Q: The target is the flagellar protein FliT from Bacillaceae: MSAVKILLEITKNLFDHVSKGLPKEEREPYIERLNELLDQRQAIMDKLPSEYSDEDQRMGQMIVKMNETIEPLLVRQFEEIKHNLSMMKKKKEKNVQYANPYQTLSADGMYFDKKN

The starting binder is a nanobody: QVQLVETGGGLVQAGGSLRLSCAASGRTKRLAGMAWFRQAPGTEREFVALIRVWLDPLYADSVKGRFVISRDNDKNMAYLQMNSLKSEDTAIYYCGARGWGLRSSGVSEEDFQYWGQGTQVTVSS

Co-folded model of the target and the binder:
Amino acid sequence: MSAVKILLEITKNLFDHVSKGLPKEEREPYIERLNELLDQRQAIMDKLPSEYSDEDQRMGQMIVKMNETIEPLLVRQFEEIKHNLSMMKKKKEKNVQYANPYQTLSADGMYFDKKN
Amino acid sequence: QVQLVETGGGLVQAGGSLRLSCAASGRTKRLAGMAWFRQAPGTEREFVALIRVWLDPLYADSVKGRFVISRDNDKNMAYLQMNSLKSEDTAIYYCGARGWGLRSSGVSEEDFQYWGQGTQVTVSS
């Protein structure tokens, strides 16, 4: 299975997960699964080839289209988690870990290489 | 951590051509797009061209038909072929890059996380 096909499958799973929305109760399992999916996605991105077949190209365009839907949903969920953190002061250490899933998932790992 | 280094700038007469190169080093497999921006004195940095994985390149209207962006993923290079240069193309040209995050588009300066030092292009009349 090509790396692009694996990435498409992970992206579909991520799409389905974020489409369920942030639950009102027991948010920790939801956030844990979200982090797992984003970690899997990041791992396969590191294995992408330099050249793409026509099939890989078509799958890549599907991935980009799904990302356009996923991104606003994640931003919205992040803002809700951040709002809940401001309301739950005495759990700030735990909520800081969950309140920035964007930073946990890809942005910091991609933008701020740990040791080059 | 990604470092970008631009080369290929210089002085050229109007109507001439230059090719800019941007070499990326570091964790370059995490890059999903590379772009060129430019800044003339007294202006804000403006978008010139963007090349993305799996999508067609994008160009600013002012350069369409004259400039061509390309890349070599094996060498981690992006190129800007600039043809039919005009005096208004005079600027410092910056290479920008962005990672694979979930952001799908954007041609604003804030959509790019890594920047080179810039290379001067001067077009004389």

A: All structures and binding effects here are computed predictions, not measurements.

Q: With residues numbered sequentially along each chain, how does the binder substitution R30K alter the interaction?

A: The predicted interaction is enhanced, making this candidate the reference. In CDR1, Arg30 lies against target Gln42 and forms a salt bridge with Asp46, which lysine only grazes. The binder shifts, losing contacts with target Ser50 and a backbone hydrogen bond to Glu71. In exchange, its Gly101 gains a backbone hydrogen bond to target Arg41, and its Leu102 meets target Asn67. The benefit may come from this repositioning.

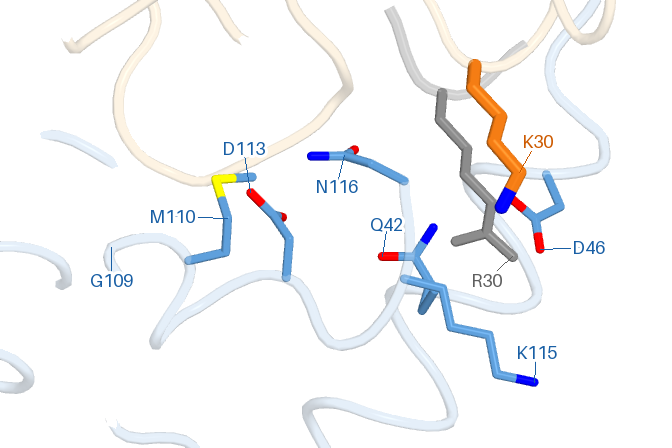
R30K is shown with the old side chain gray, the new one orange and target residues, including Gln42 and Asp46, blue. Throughout, dashed lines are the polar contacts of just the one model drawn; the description keeps to bonds found in a majority of the models.

Q: What does S104D do to recognition of the target?

A: Predicted recognition improves, and the substitution is kept. Ser104 in CDR3 only brushes target Val64, whereas aspartate rests against it and hydrogen-bonds to target Asn67. The longer side chain plausibly brings an acceptor within reach of that amide.

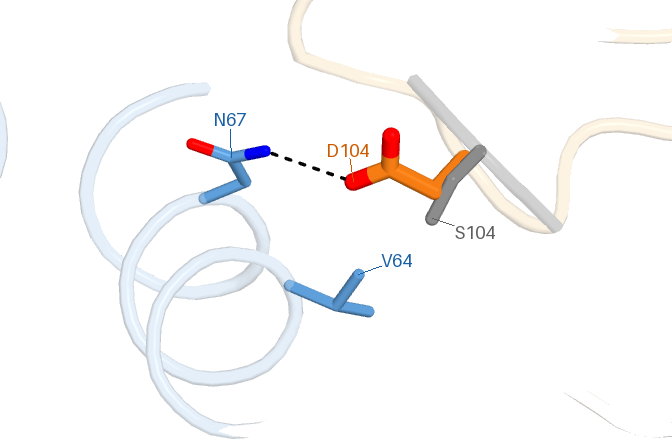
S104D is shown with target Val64 and Asn67.

Q: Does W54V undermine what the reference already does well?

A: Yes, severely, in the prediction. Trp54 in CDR2 nestles among target Val4, Tyr52, Gln57, Gly60, Ile63 and Val64, with backbone hydrogen bonds to Gln57 and Gln61. The valine candidate cannot be placed reliably, probably because so small a side chain leaves this largely nonpolar patch unfilled.

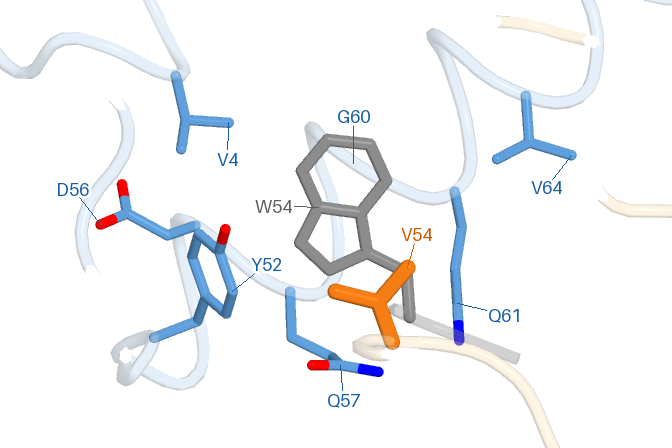
W54V is overlaid on the reference pose near target Val4, Tyr52 and Val64.

Q: Does R27K/R103Q weaken or strengthen the association?

A: It greatly weakens the modelled association. Binder Arg27 has no lasting target contact, while Arg103 in CDR3 leans on target Glu71. No dependable pose emerges afterwards. Losing a positive charge beside that glutamate could matter, but neither substitution is isolated.

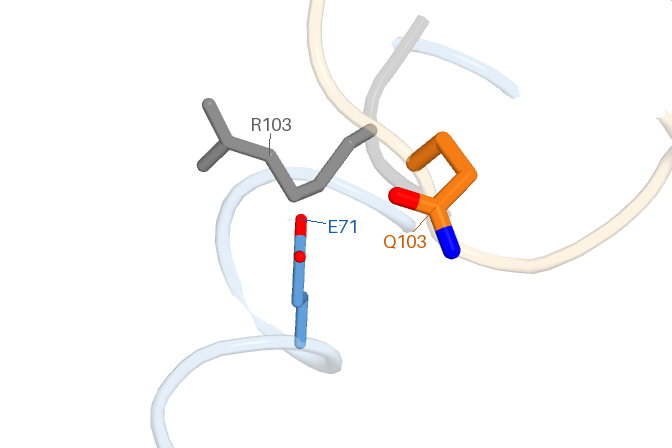
R103Q is shown with target Glu71.

Q: How does R98S/L102P alter the interaction?

A: The predicted interaction is sharply diminished, and the binder's placement becomes uncertain. In CDR3, Arg98 makes no stable target contact, but Leu102 sits against target Asn67, Ile70 and Glu71. Proline may remove that packing and distort the loop, though losing Arg98 could also disturb its shape.

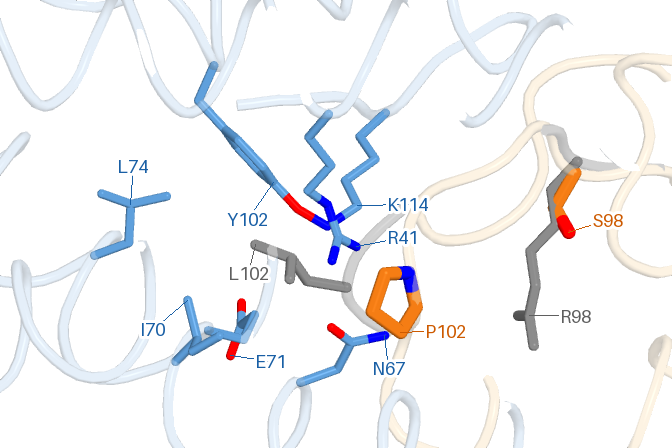
R98S/L102P is overlaid on the reference pose near target Asn67, Ile70 and Glu71.

Q: I wonder how L102W affects recognition.

A: Predicted recognition suffers badly. Tryptophan still meets target Glu71, but trades Asn67 and Ile70 for Leu74 and Val75 farther along the helix. The binder moves, its Gly101 losing the bond to target Arg41 and its Asp104 leaving target Val64. The ring seems too bulky for the loop's existing fit.

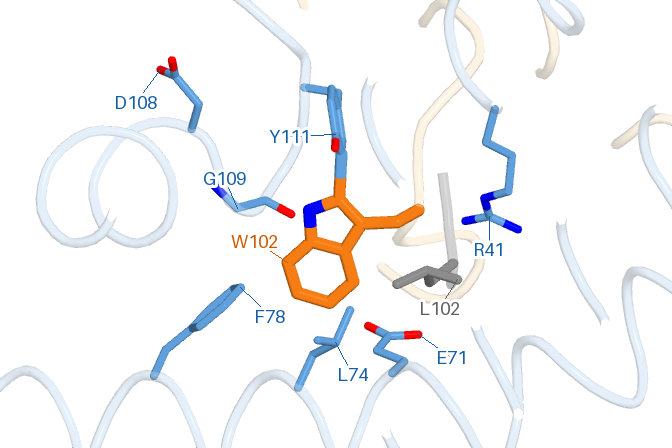
L102W is shown with target Arg41, Glu71 and Leu74.

Q: Does G101L undermine the reference?

A: Yes, heavily, by the prediction. Gly101 in CDR3 makes backbone hydrogen bonds to target Arg41 and Asn67, while leucine merely skims Asn67. The pose changes: binder Arg103 gains a salt bridge with target Glu71, but binder Leu102 leaves target Asn67 and Ile70, and binder Asp104 loses its hydrogen bond. Glycine probably permits a close approach that leucine obstructs.

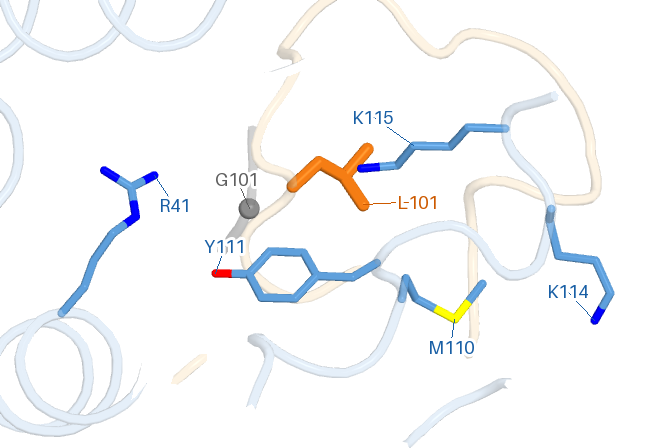
G101L is shown with target residues including Arg41.

Q: Does W54Y weaken or strengthen the association?

A: It is predicted to weaken it greatly. No trustworthy pose replaces the one with tryptophan against target Tyr52, Gly60 and their neighbours. Aromatic character alone appears insufficient, perhaps because tyrosine is smaller and ends in a polar hydroxyl.

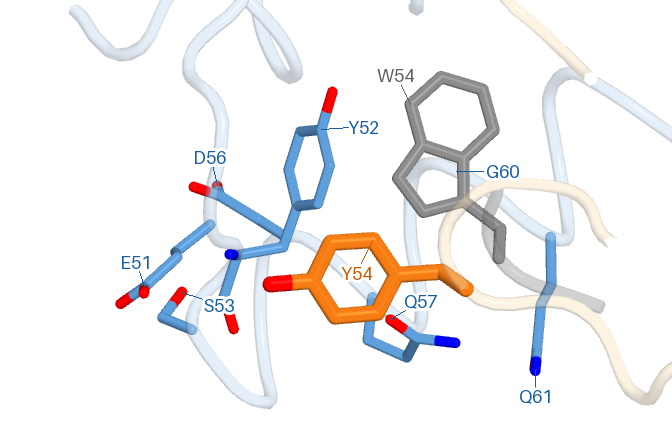
W54Y is overlaid on the reference pose near target Tyr52, Gln57 and Gly60.

Q: How does R27G alter the interaction?

A: It leaves the computed interaction essentially unaltered, so the reference stays. Neither arginine nor glycine at this CDR1 position holds a target contact, suggesting that the side chain is dispensable.

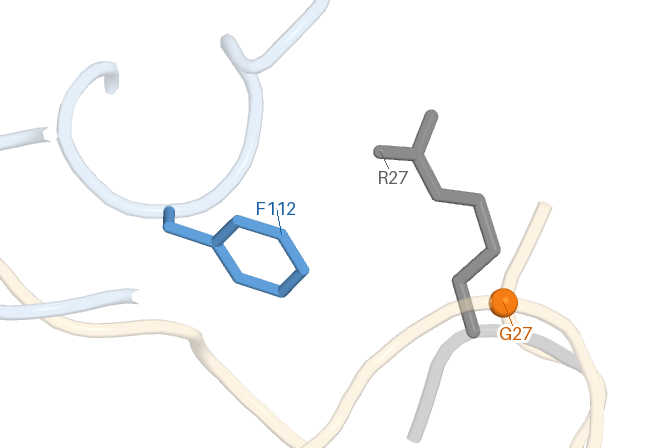
R27G is shown with target Phe112.

Q: What is the effect of L102T/E110D on recognition?

A: Modelled recognition suffers greatly, with no reliable bound arrangement. Threonine is shorter and more polar than leucine, and may fail to replace it against target Asn67, Ile70 and Glu71. Binder Glu110, also in CDR3, has no persistent target contact, but its substitution could contribute indirectly.

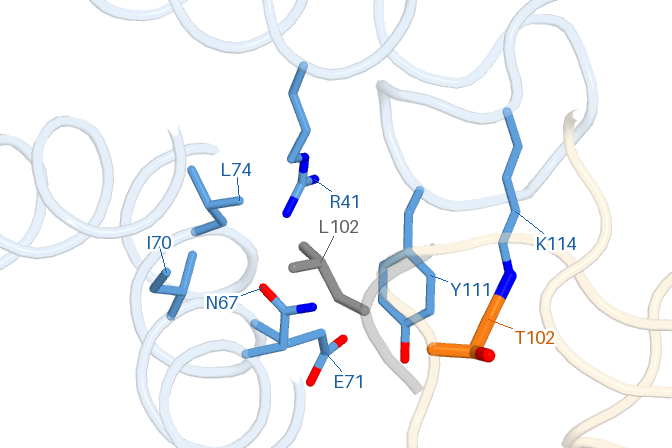
L102T is shown with target Asn67, Ile70 and Glu71.

Q: Does K30A undermine the reference?

A: No, it keeps pace in the prediction, though it is not carried forward. Binder Lys30 has no consistent target contact in this reference, and neither does alanine. The pose moves without evident cost.

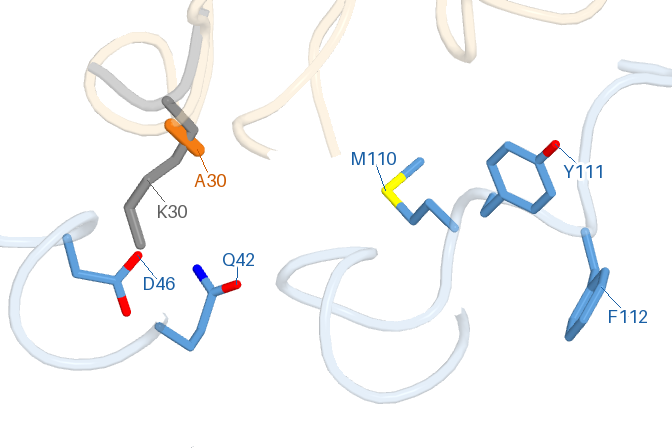
K30A is shown with target Gln42 and Asp46.

Q: Does R52H/E109P weaken or strengthen the association?

A: It strengthens the predicted association and becomes the reference. In CDR2, Arg52 has no regular target partner, whereas histidine lightly touches target Val64, and neighbouring binder Val53 gains a backbone hydrogen bond to target Gln57. Position 109 in CDR3 lacks a stable contact before and after. Histidine might help CDR2 settle and proline might stiffen CDR3, but their effects cannot be separated.

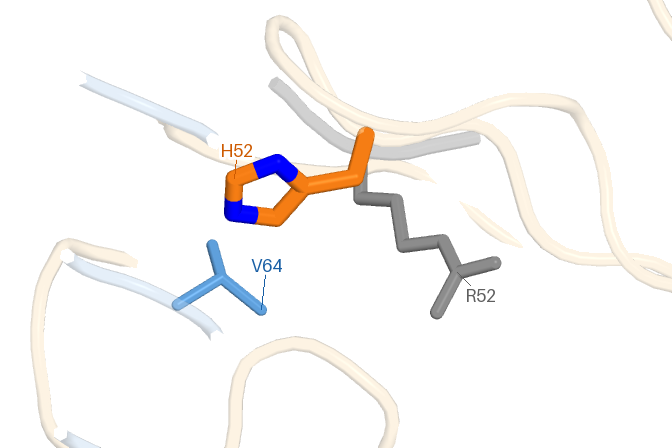
R52H is shown with target Val64.

Q: How does W54L alter the interaction?

A: The expected interaction is greatly diminished. Binder Trp54 now lies among target Val4, Leu48, Tyr52, Gly60 and Ile63, and the leucine candidate finds no convincing pose. Leucine is hydrophobic too, so the broad, flat shape of tryptophan probably matters.

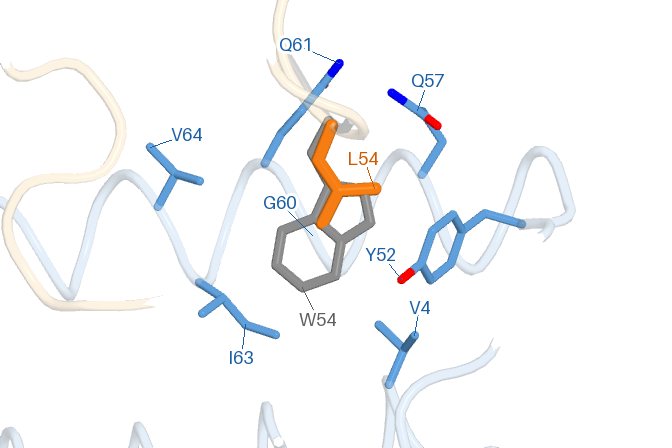
W54L is overlaid on the reference pose near target Tyr52, Gly60 and Ile63.

Q: I wonder what W100L does to recognition.

A: Predicted recognition improves, and this candidate becomes the reference. Trp100 in CDR3 presses against target Met45, Leu48 and Tyr52, while leucine only grazes the first two. Elsewhere, binder Lys30 gains a salt bridge with target Asp46, binder Trp54 regains target Val64, and binder Ser105 hydrogen-bonds to target Glu68. The hydrogen bonds from binder Val53 and Asp104 are lost. A smaller residue may let the surrounding loops sit better.

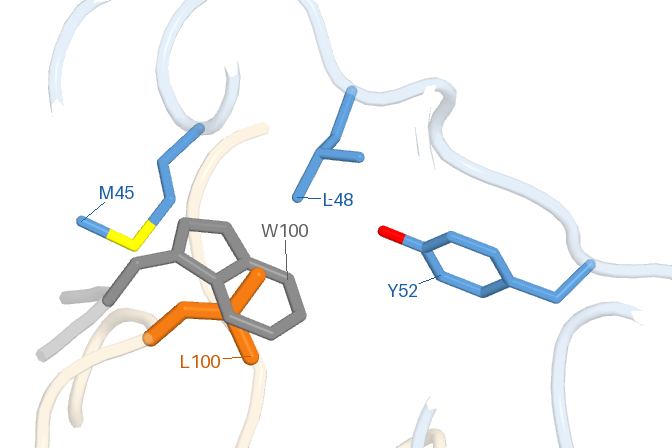
W100L is shown with target Met45, Leu48 and Tyr52.

Q: Does L100M undermine the reference?

A: No, its modelled binding keeps pace, and leucine stays. Methionine rests more fully against target Leu48, but binder Lys30 loses its salt bridge with target Asp46. The two changes may offset each other.

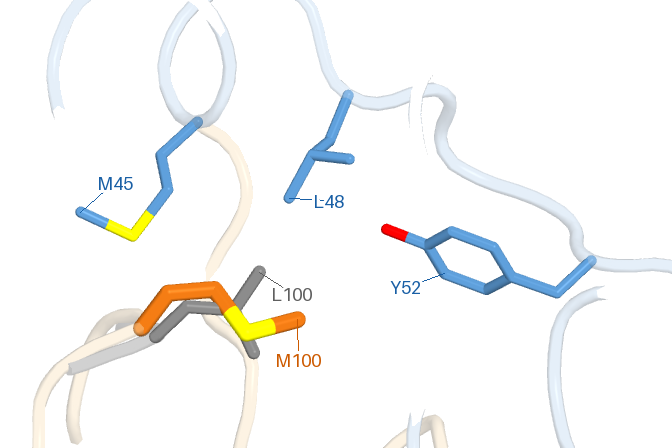
L100M is shown with target Met45, Leu48 and Tyr52.

Q: Does W54Q weaken or strengthen the association?

A: It drastically weakens the predicted association, leaving no credible pose. Binder Trp54 covers target Leu48, Tyr52, Gln57, Gly60, Ile63 and Val64, a surface that flexible, polar glutamine presumably cannot bury as well.

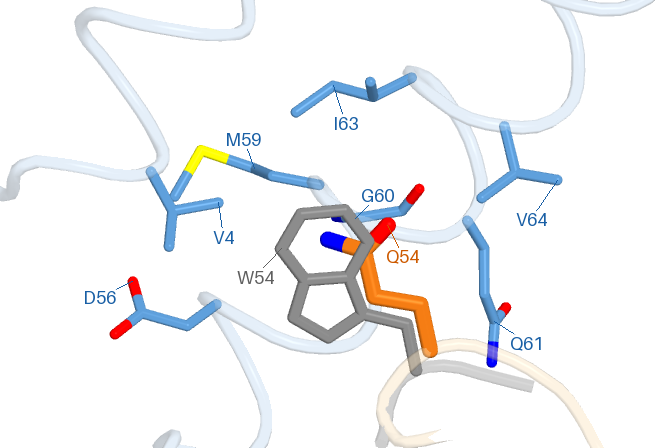
W54Q is overlaid on the reference pose near target Gly60, Ile63 and Val64.

Q: Which design is best overall?

A: The candidate carrying R30K/R52H/W100L/S104D/E109P, which has a confidently modelled interface and is predicted to bind far better than the start: QVQLVETGGGLVQAGGSLRLSCAASGRTKKLAGMAWFRQAPGTEREFVALIHVWLDPLYADSVKGRFVISRDNDKNMAYLQMNSLKSEDTAIYYCGARGLGLRDSGVSPEDFQYWGQGTQVTVSS

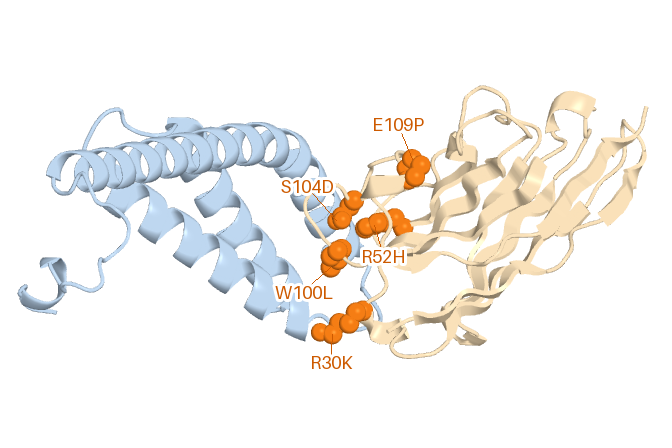
The whole final complex is shown with the target pale blue, the binder pale orange and side chains that differ from the start as orange spheres.

Q: What does this target want from a binder?

A: The predictions favor an interface carried by CDR2 and CDR3. In CDR2, they favor tryptophan at 54, filling the patch around target Tyr52, Gly60 and Ile63, flanked by binder Val53 and Leu55. In CDR3, they favor glycine at 101 for backbone bonds to target Arg41 and Asn67, leucine at 102 against target Asn67 and Glu71, aspartate over serine at 104, and leucine or methionine over tryptophan at 100.

Lysine is preferred to arginine at binder position 30, although alanine matches it where tried. His52 and Pro109 in the binder are supported only as a pair, and the case for keeping its Arg103 also rests on a paired change. The predictions argue against valine, leucine, tyrosine or glutamine at 54, leucine at 101 and tryptophan at 102, and they cast doubt on proline or threonine at 102.